A binder for this site on the Lactobacillus ArpU-family phage transcriptional regulator faces a chemically mixed surface. Lysines, asparagines and aspartates line its helices beside hydrophobic side chains and a loop, and any polar group that gets buried needs a partner to replace the water it loses.

Target: MAGFMGVKIVSLADLNFDKEKTISKAKNFLENDFPDIMNYSGLPVTYLSSPLLDPTGVHGGGNVNRQPDQFLKAIEQQDKYDAIVKDCENATRAVVEAMNSCPDTERDPYRKILVRRYVKNDFAQWIYNDMNYSPRTYGRKRDEALYIFAQHLERYRKKYNAERLIPVLMVHG

Starting nanobody: QLQLVESGGGLVQAGGSMRLSCAASRNISDGSVGWHRQAPGKQRELVAKIFPVFTIYADSVKGRFTISRDNTKNTVYLQMNSLKVEDTAVYYCAAYDRDTGERYWGQGTQVTVSS

The two are predicted to dock like this:
Amino acid sequence: MAGFMGVKIVSLADLNFDKEKTISKAKNFLENDFPDIMNYSGLPVTYLSSPLLDPTGVHGGGNVNRQPDQFLKAIEQQDKYDAIVKDCENATRAVVEAMNSCPDTERDPYRKILVRRYVKNDFAQWIYNDMNYSPRTYGRKRDEALYIFAQHLERYRKKYNAERLIPVLMVHG
Amino acid sequence: QLQLVESGGGLVQAGGSMRLSCAASRNISDGSVGWHRQAPGKQRELVAKIFPVFTIYADSVKGRFTISRDNTKNTVYLQMNSLKVEDTAVYYCAAYDRDTGERYWGQGTQVTVSS
């Protein structure tokens, strides 16, 4: 077994995580806070639903309207608004990239479940009918997906500097 | 179990100010805390939400309301200025219970703005 040069990821086996509370916290974040964050980001659902986020596909639409005469207070308010939108964009990308890092196979369609449920806002019944799952099997697969997502999200929170909007979802036992 | 207690509501004239408090029974600083309101016959709506250094406001209250947090008292505040009759509602706070990951609501506090 080769050690990584300067990077050693300690697996979940070395941490005492509470799986059920982690899943519950992830579910509540995706249901209650993420919709607000995603809405303020302005990123289109079709872009966020892609398994590979293409940065060139979204950046081409924004033009800054030049206004030569603005009050200083109005300029400061616009700068604060732009920063909030940018923070929400970064947080949305962090969440979706964490989803895209989850397995997406016929047996373990975790990415697909998360994107359909929490990005597209499809009803759970549509999702499990399309996958030929019972409601109970869907719930189990969704919970597995939420736990794997919570593990991945920690890295993407940091990558996108999104800790101000996205709490730590992994709960210690 | 997390308990949230709102206070500070009452009757105020239009143009006046009021501060609401949401006292939590334990630390709520690692997630979002929100103020919501429900006017008679209307759906409950988000008023303001505070993340650890970042806030979101409903368009209808921007510039008039300020949400803030005092972590030493486990309390979140909503300062409401330039109140309008349309702000009349029951105001609720909501926060996550860190131990269960579930969102809890307080009992609500009535704010009545008279013309």
């Amino acid at each position: 077994m080769a050690g990584f040069m300067g990077v050693k990821i300690v697996s979940l086996a070395d941490l005492n995580f509470d799986k059920e509370k982690t899943i519950s916290k992830a579910k509540n974040f995706l249901e209650n806070d993420f919709p607000d964050i995603m809405n303020y980001s302005g990123l289109p659902v079709t872009y966020l639903s892609s398994p590979l986020l293409d940065p060139t596909g979204v950046h081409g639409g924004g033009n800054v309207n030049r206004q030569p005469d603005q009050f200083l207070k109005a300029i400061e308010q616009q700068d604060k608004y732009d920063a909030i939108v940018k923070d929400c964009e970064n947080a949305t990308r962090a969440v979706v990239e964490a989803m895209n890092s989850c397995p997406d196979t016929e047996r373990d369609p975790y990415r697909k479940i998360l994107v359909r449920r929490y990005v597209k806002n499809d009803f759970a019944q549509w999702i499990y009918n399309d996958m030929n799952y019972s409601p109970r099997t869907y719930g189990r697969k969704r919970d597995e997906a939420l736990y794997i997502f919570a593990q991945h999200l920690e890295r993407y929170r940091k990558k996108y500097n999104a800790e101000r909007l996205i709490p730590v979802l992994m709960v210690h036992g | 179990q997390l308990q949230l207690v709102e206070s500070g509501g009452g009757l105020v004239q239009a143009g006046g100010s009021m501060r609401l408090s949401c006292a939590a029974s334990r630390n709520i600083s690692d997630g979002s805390v929100g103020w919501h309101r429900q006017a008679p016959g209307k759906q409950r709506e988000l008023v303001a939400k505070i993340f650890p250094v970042f806030t979101i406001y409903a368009d209808s209250v921007k510039g008039r309301f300020t949400i803030s947090r005092d972590n030493t008292k486990n309390t979140v505040y909503l300062q409401m200025n330039s109140l309008k009759v349309e702000d009349t509602a029951v105001y609720y706070c909501a926060a996550y219970d860190r131990d269960t990951g579930e969102r809890y609501w307080g009992q609500g506090t009535q704010v009545t703005v008279s013309s």

All structures and binding outcomes here are computed predictions, not laboratory measurements. Numbering is sequential along each chain, with no antibody scheme. Every swap is in the binder, and each mutant is compared with the reference, the best design so far.

## Mutant 1

Q: F54 in CDR2 rests against target I84, C88 and L165. In the model, does F54L tighten or loosen the complex?

A: Neither; predicted binding is about the same, and the swap is not kept. Leucine touches target Y40, I84 and L165, suggesting that a smaller hydrophobic group can replace the ring.

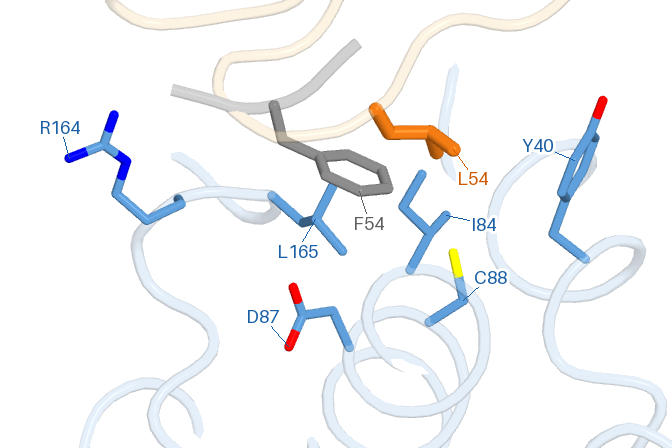
F54L near target Y40, I84, C88 and L165, with the old side chain gray, the new one orange and target residues blue. Throughout, dashed lines are the polar contacts of just the one model drawn; a bond that most other predictions lack is treated as absent in the text.

## Mutant 2

Q: In CDR3, Y96 contacts target D33 and hydrogen-bonds to N28's backbone. Binder T100 and E102 graze target S24, and E102 also N28. Is Y96K/T100A/E102A a predicted gain, loss or neutral change?

A: A large loss, with no reliable pose. Losing the tyrosine's contacts may matter, but the three effects cannot be separated.

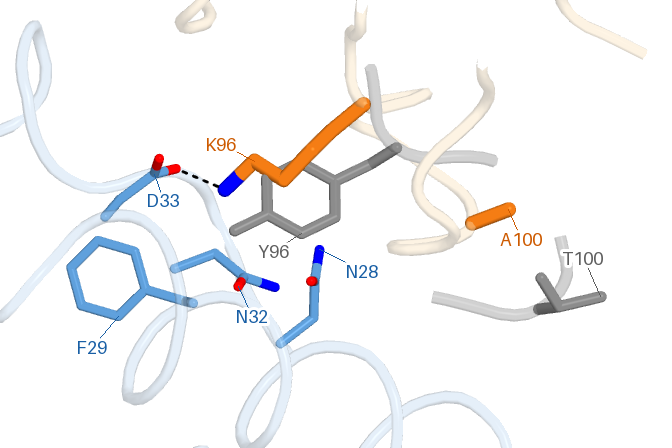
Y96K and T100A with target N28, F29, N32 and D33.

## Mutant 3

Q: Binder F54 touches target I84, C88 and L165. In CDR3, R98 has no steady partner and D99 brushes target K21. Would F54L/R98S/D99N disrupt binding?

A: No, it enhances predicted binding and becomes the reference. L54 meets target Y40 and L165, S98 brushes K25 and V171, and N99 brushes K21 and V171. Binder G101 adds a backbone hydrogen bond to target S24. Since F54L alone is neutral, the CDR3 pair probably helps, perhaps by letting that loop settle.

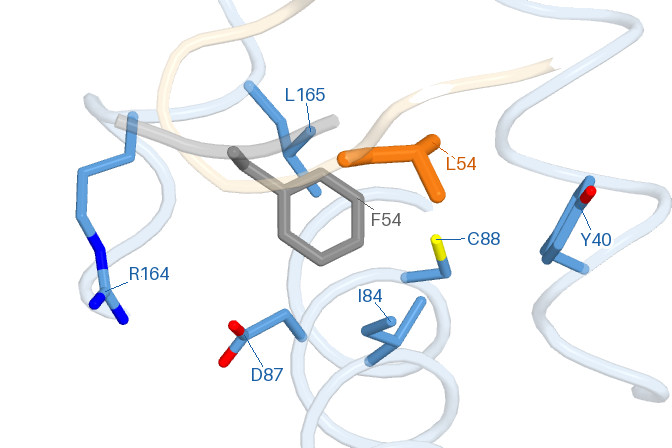
F54L with target Y40, I84, C88 and L165.

## Mutant 4

Q: Binder D30 grazes target K25 and P167, while G101's backbone hydrogen-bonds to target S24 and N28, which E102 skims. Imagine the reference with D30W/G101Q/E102K. How would its affinity compare?

A: Predicted affinity is far lower, and the pose is uncertain. Replacing glycine could strain the loop, though the added bulk and altered charges are also candidates.

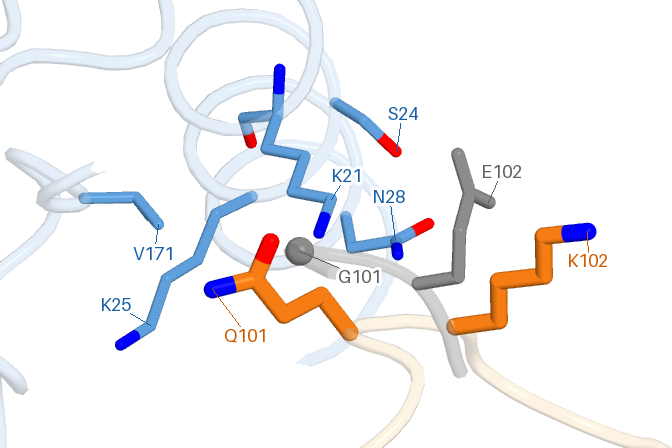
G101Q and E102K with target K21, S24, K25 and N28.

## Mutant 5

Q: Binder Y96 lies against target N28, hydrogen-bonding to its backbone and to N32. Is Y96W likely to gain or lose affinity?

A: It is predicted to lose affinity. Tryptophan contacts target K25, N28, D33 and P167, but both hydrogen bonds disappear, along with some CDR2 packing. The broader ring apparently cannot compensate.

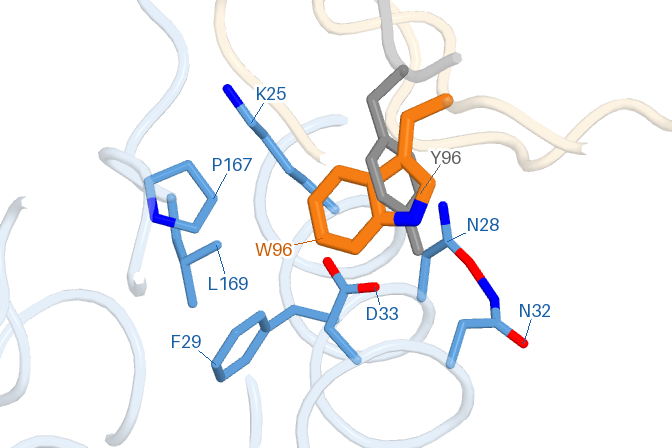
Y96W with target K25, N28, N32, D33 and P167.

## Mutant 6

Q: Binder I56 sits against target D36 and Y40. D30 lightly touches target K25 and P167, as E102 does S24 and N28. Does D30Q/I56K/E102L tighten or loosen the modelled complex?

A: It loosens the complex. No dependable pose emerges, so contacts cannot explain the loss or assign it to one swap.

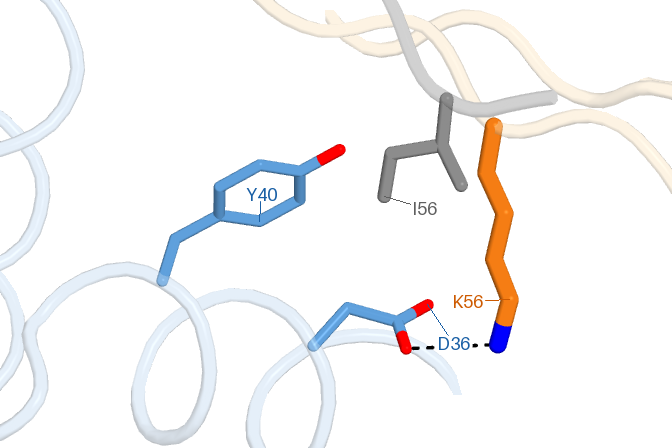
I56K with target D36 and Y40.

## Mutant 7

Q: I56N alone replaces the isoleucine lying against target D36 and Y40. Is this a gain, loss or neutral change for binding?

A: A predicted loss. Asparagine hydrogen-bonds to both residues, but those bonds probably fail to repay the lost nonpolar packing and the cost of stripping water from an amide.

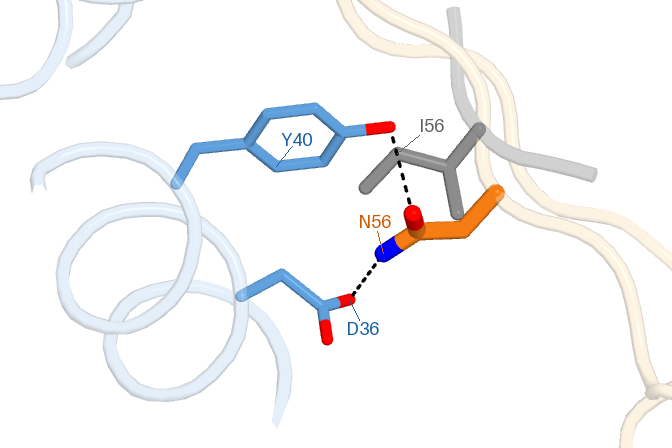
I56N with target D36 and Y40.

## Mutant 8

Q: Binder F51 contacts target D33, I37 and L165; L54 contacts Y40 and L165; and G101's backbone bonds to S24 and N28. Would F51S/L54Y/G101Y disrupt binding?

A: Yes, predicted binding is severely disrupted, and the binder cannot be placed with confidence. Serine may leave a hydrophobic gap, or either tyrosine may crowd its neighbours.

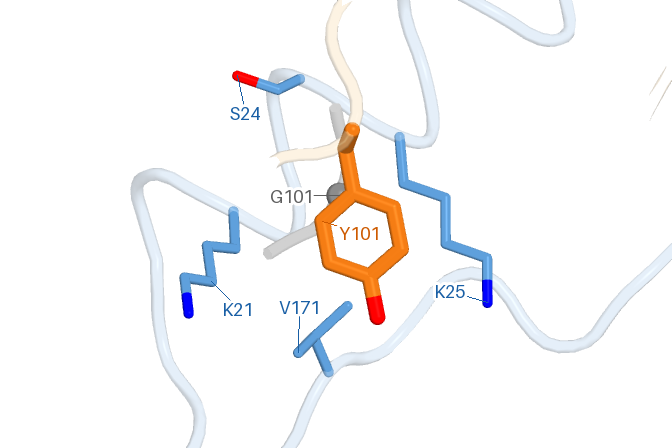
G101Y with target K21, S24, K25 and V171.

## Mutant 9

Q: Binder G31 has no stable contact, I56 touches target D36 and Y40, and Y96 bonds to target N28 and N32. How would a version carrying G31T/I56T/Y96N compare in affinity?

A: Its computed affinity is lower than the reference's. T31 finds no partner, T56 keeps only target Y40, and N96 hydrogen-bonds only to N28. The smaller side chains at 56 and 96 plausibly cover too little surface, though neither swap is isolated.

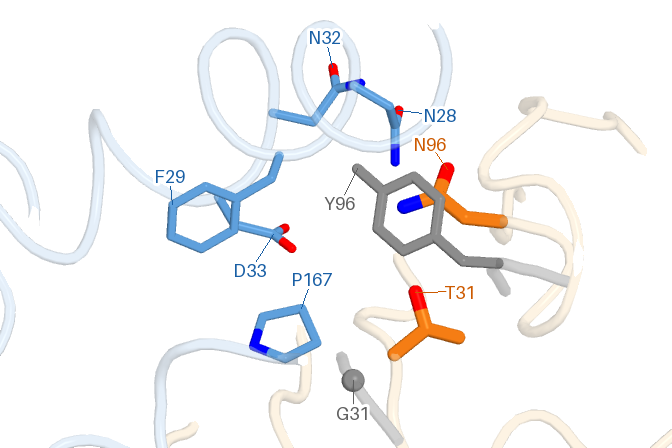
Y96N and G31T with target N28, N32, D33 and P167.

## Mutant 10

Q: Binder F51 leans on target D33, I37 and L165. Is F51I likely to gain or lose affinity?

A: Likely neither; predicted affinity holds, and the reference keeps F51. Isoleucine reaches the same residues, so aromaticity seems dispensable here.

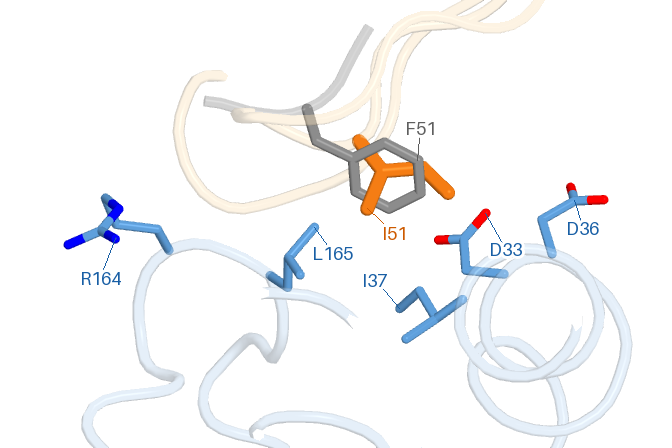
F51I with target D33, I37 and L165.

## Mutant 11

Q: P52 in CDR2 rests on target R164. In the model, does P52R tighten or loosen the complex?

A: It tightens the complex, and this mutant becomes the reference. Arginine hydrogen-bonds to the backbone of target E163 and R164 and lies along R164, L165 and P167. Gripping this loop appears to outweigh both the like charge of nearby target R157 and the loss of binder G101's hydrogen bonds.

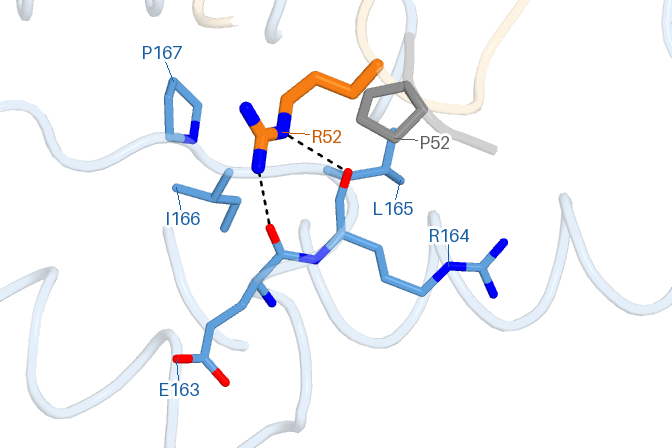
P52R with target E163, R164, L165, I166 and P167.

## Mutant 12

Q: Binder I56 still contacts target D36 and Y40. Should I56W be labelled gain, loss or neutral?

A: Loss, by prediction. Tryptophan makes no lasting contact, and binder K49 loses its salt bridge to target D33. The ring is probably too large, suggesting that fit matters here alongside hydrophobicity.

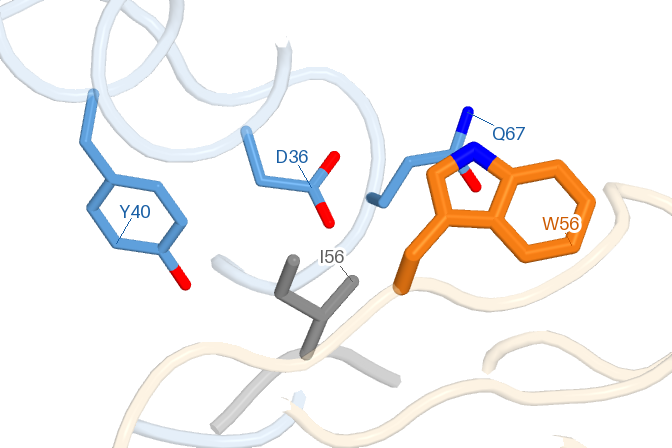
I56W with target D36, Y40 and Q67.

## Mutant 13

Q: Binder F51 now touches target F29, D33, I37 and P167. S98 and N99 skim target K25 and K21 respectively, and both skim V171. Would F51T/S98R/N99D disrupt binding?

A: Yes, modelled binding falls sharply, leaving no trustworthy pose. Reduced hydrophobic packing at 51 and reversal of the earlier CDR3 swaps could both contribute.

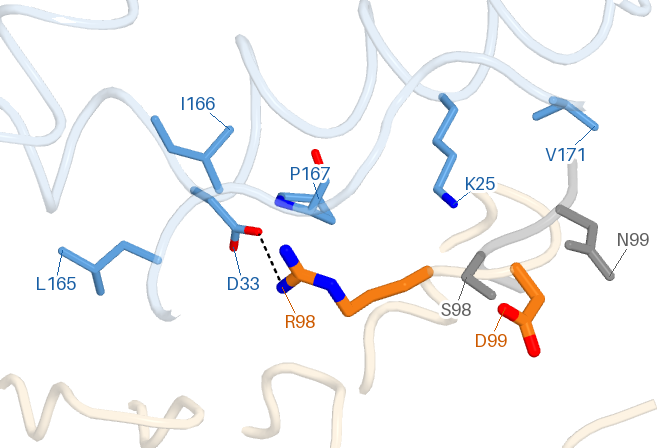
S98R and N99D with target K25, P167 and V171.

## Mutant 14

Q: Binder L54 now nestles among target D36, I37, Y40 and C88. Imagine changing only this residue, with L54H. How would affinity compare?

A: Expected affinity is far below the reference's. The pose shifts, with histidine touching target A83 and I84 and hydrogen-bonding to D87, while binder F51 and V53 lose contacts. The polar ring may draw CDR2 away from its hydrophobic seat.

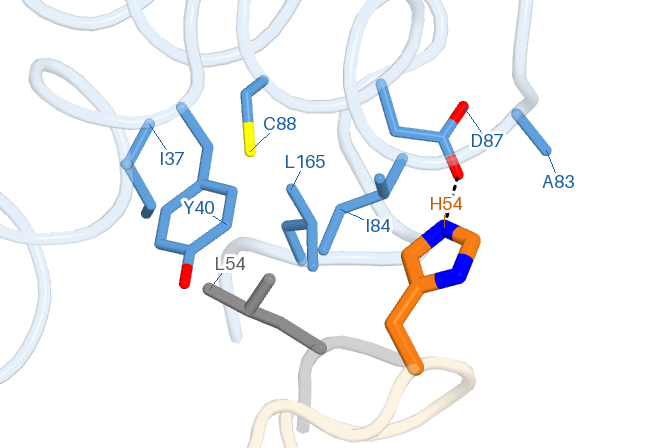
L54H with target I37, Y40, A83, I84 and D87.

## Mutant 15

Q: With R52 beside it, binder F51 contacts target F29, D33, I37 and P167. Is F51I likely to gain or lose affinity here?

A: It is predicted to gain greatly, and the swap is kept. Isoleucine sits against target D33, D36 and I37. Binder R52 gives up its bond to R164's backbone but reaches target I166, and T100 adds backbone hydrogen bonds to target S24 and K25. The same swap is neutral beside P52, so its benefit seems to depend on R52, perhaps because a smaller neighbour lets the binder reseat.

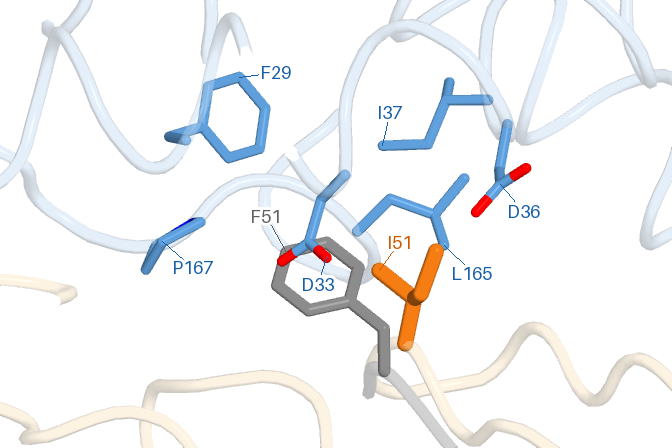
F51I with target F29, D33, D36, I37 and P167.

## What the target wants

The best design carries F51I, P52R, F54L, R98S and D99N, and is predicted to bind far better than the start, with a confidently modelled interface.

Final sequence: QLQLVESGGGLVQAGGSMRLSCAASRNISDGSVGWHRQAPGKQRELVAKIIRVLTIYADSVKGRFTISRDNTKNTVYLQMNSLKVEDTAVYYCAAYDSNTGERYWGQGTQVTVSS

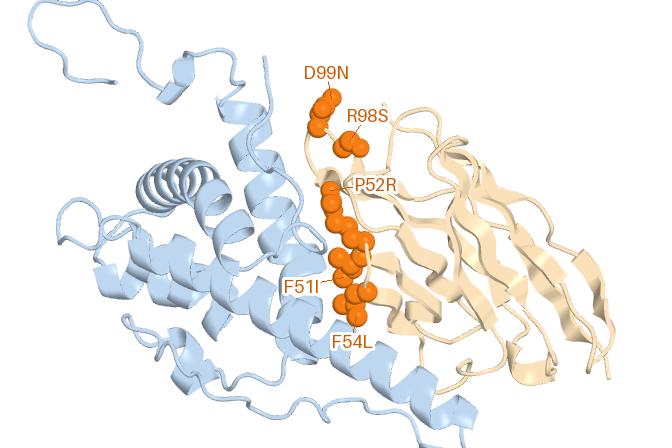
The final complex, with the target pale blue, the binder pale orange and side chains that differ from the start as orange spheres.

The predictions favor medium-sized hydrophobic side chains in CDR2: I51, L54 and I56 cover the target around I37 and Y40, although phenylalanine serves about as well at 54. They also favor arginine at 52, paired with I51, to engage the target loop from E163 to P167.

Polar contacts surround this core. Binder D30 pairs with target K25, K49 with D33 and D36, and S32 hydrogen-bonds to D33, though no single swap tests these. In CDR3, the predictions favor tyrosine at 96 and the small, neutral S98 and N99 together, with the loop's backbone bonding to target S24, K25 and N28.

They disfavor histidine at 54, asparagine or tryptophan at 56, and tryptophan at 96. Small polar residues at 51 and larger replacements for G101 also look risky, but that evidence comes only from combined swaps.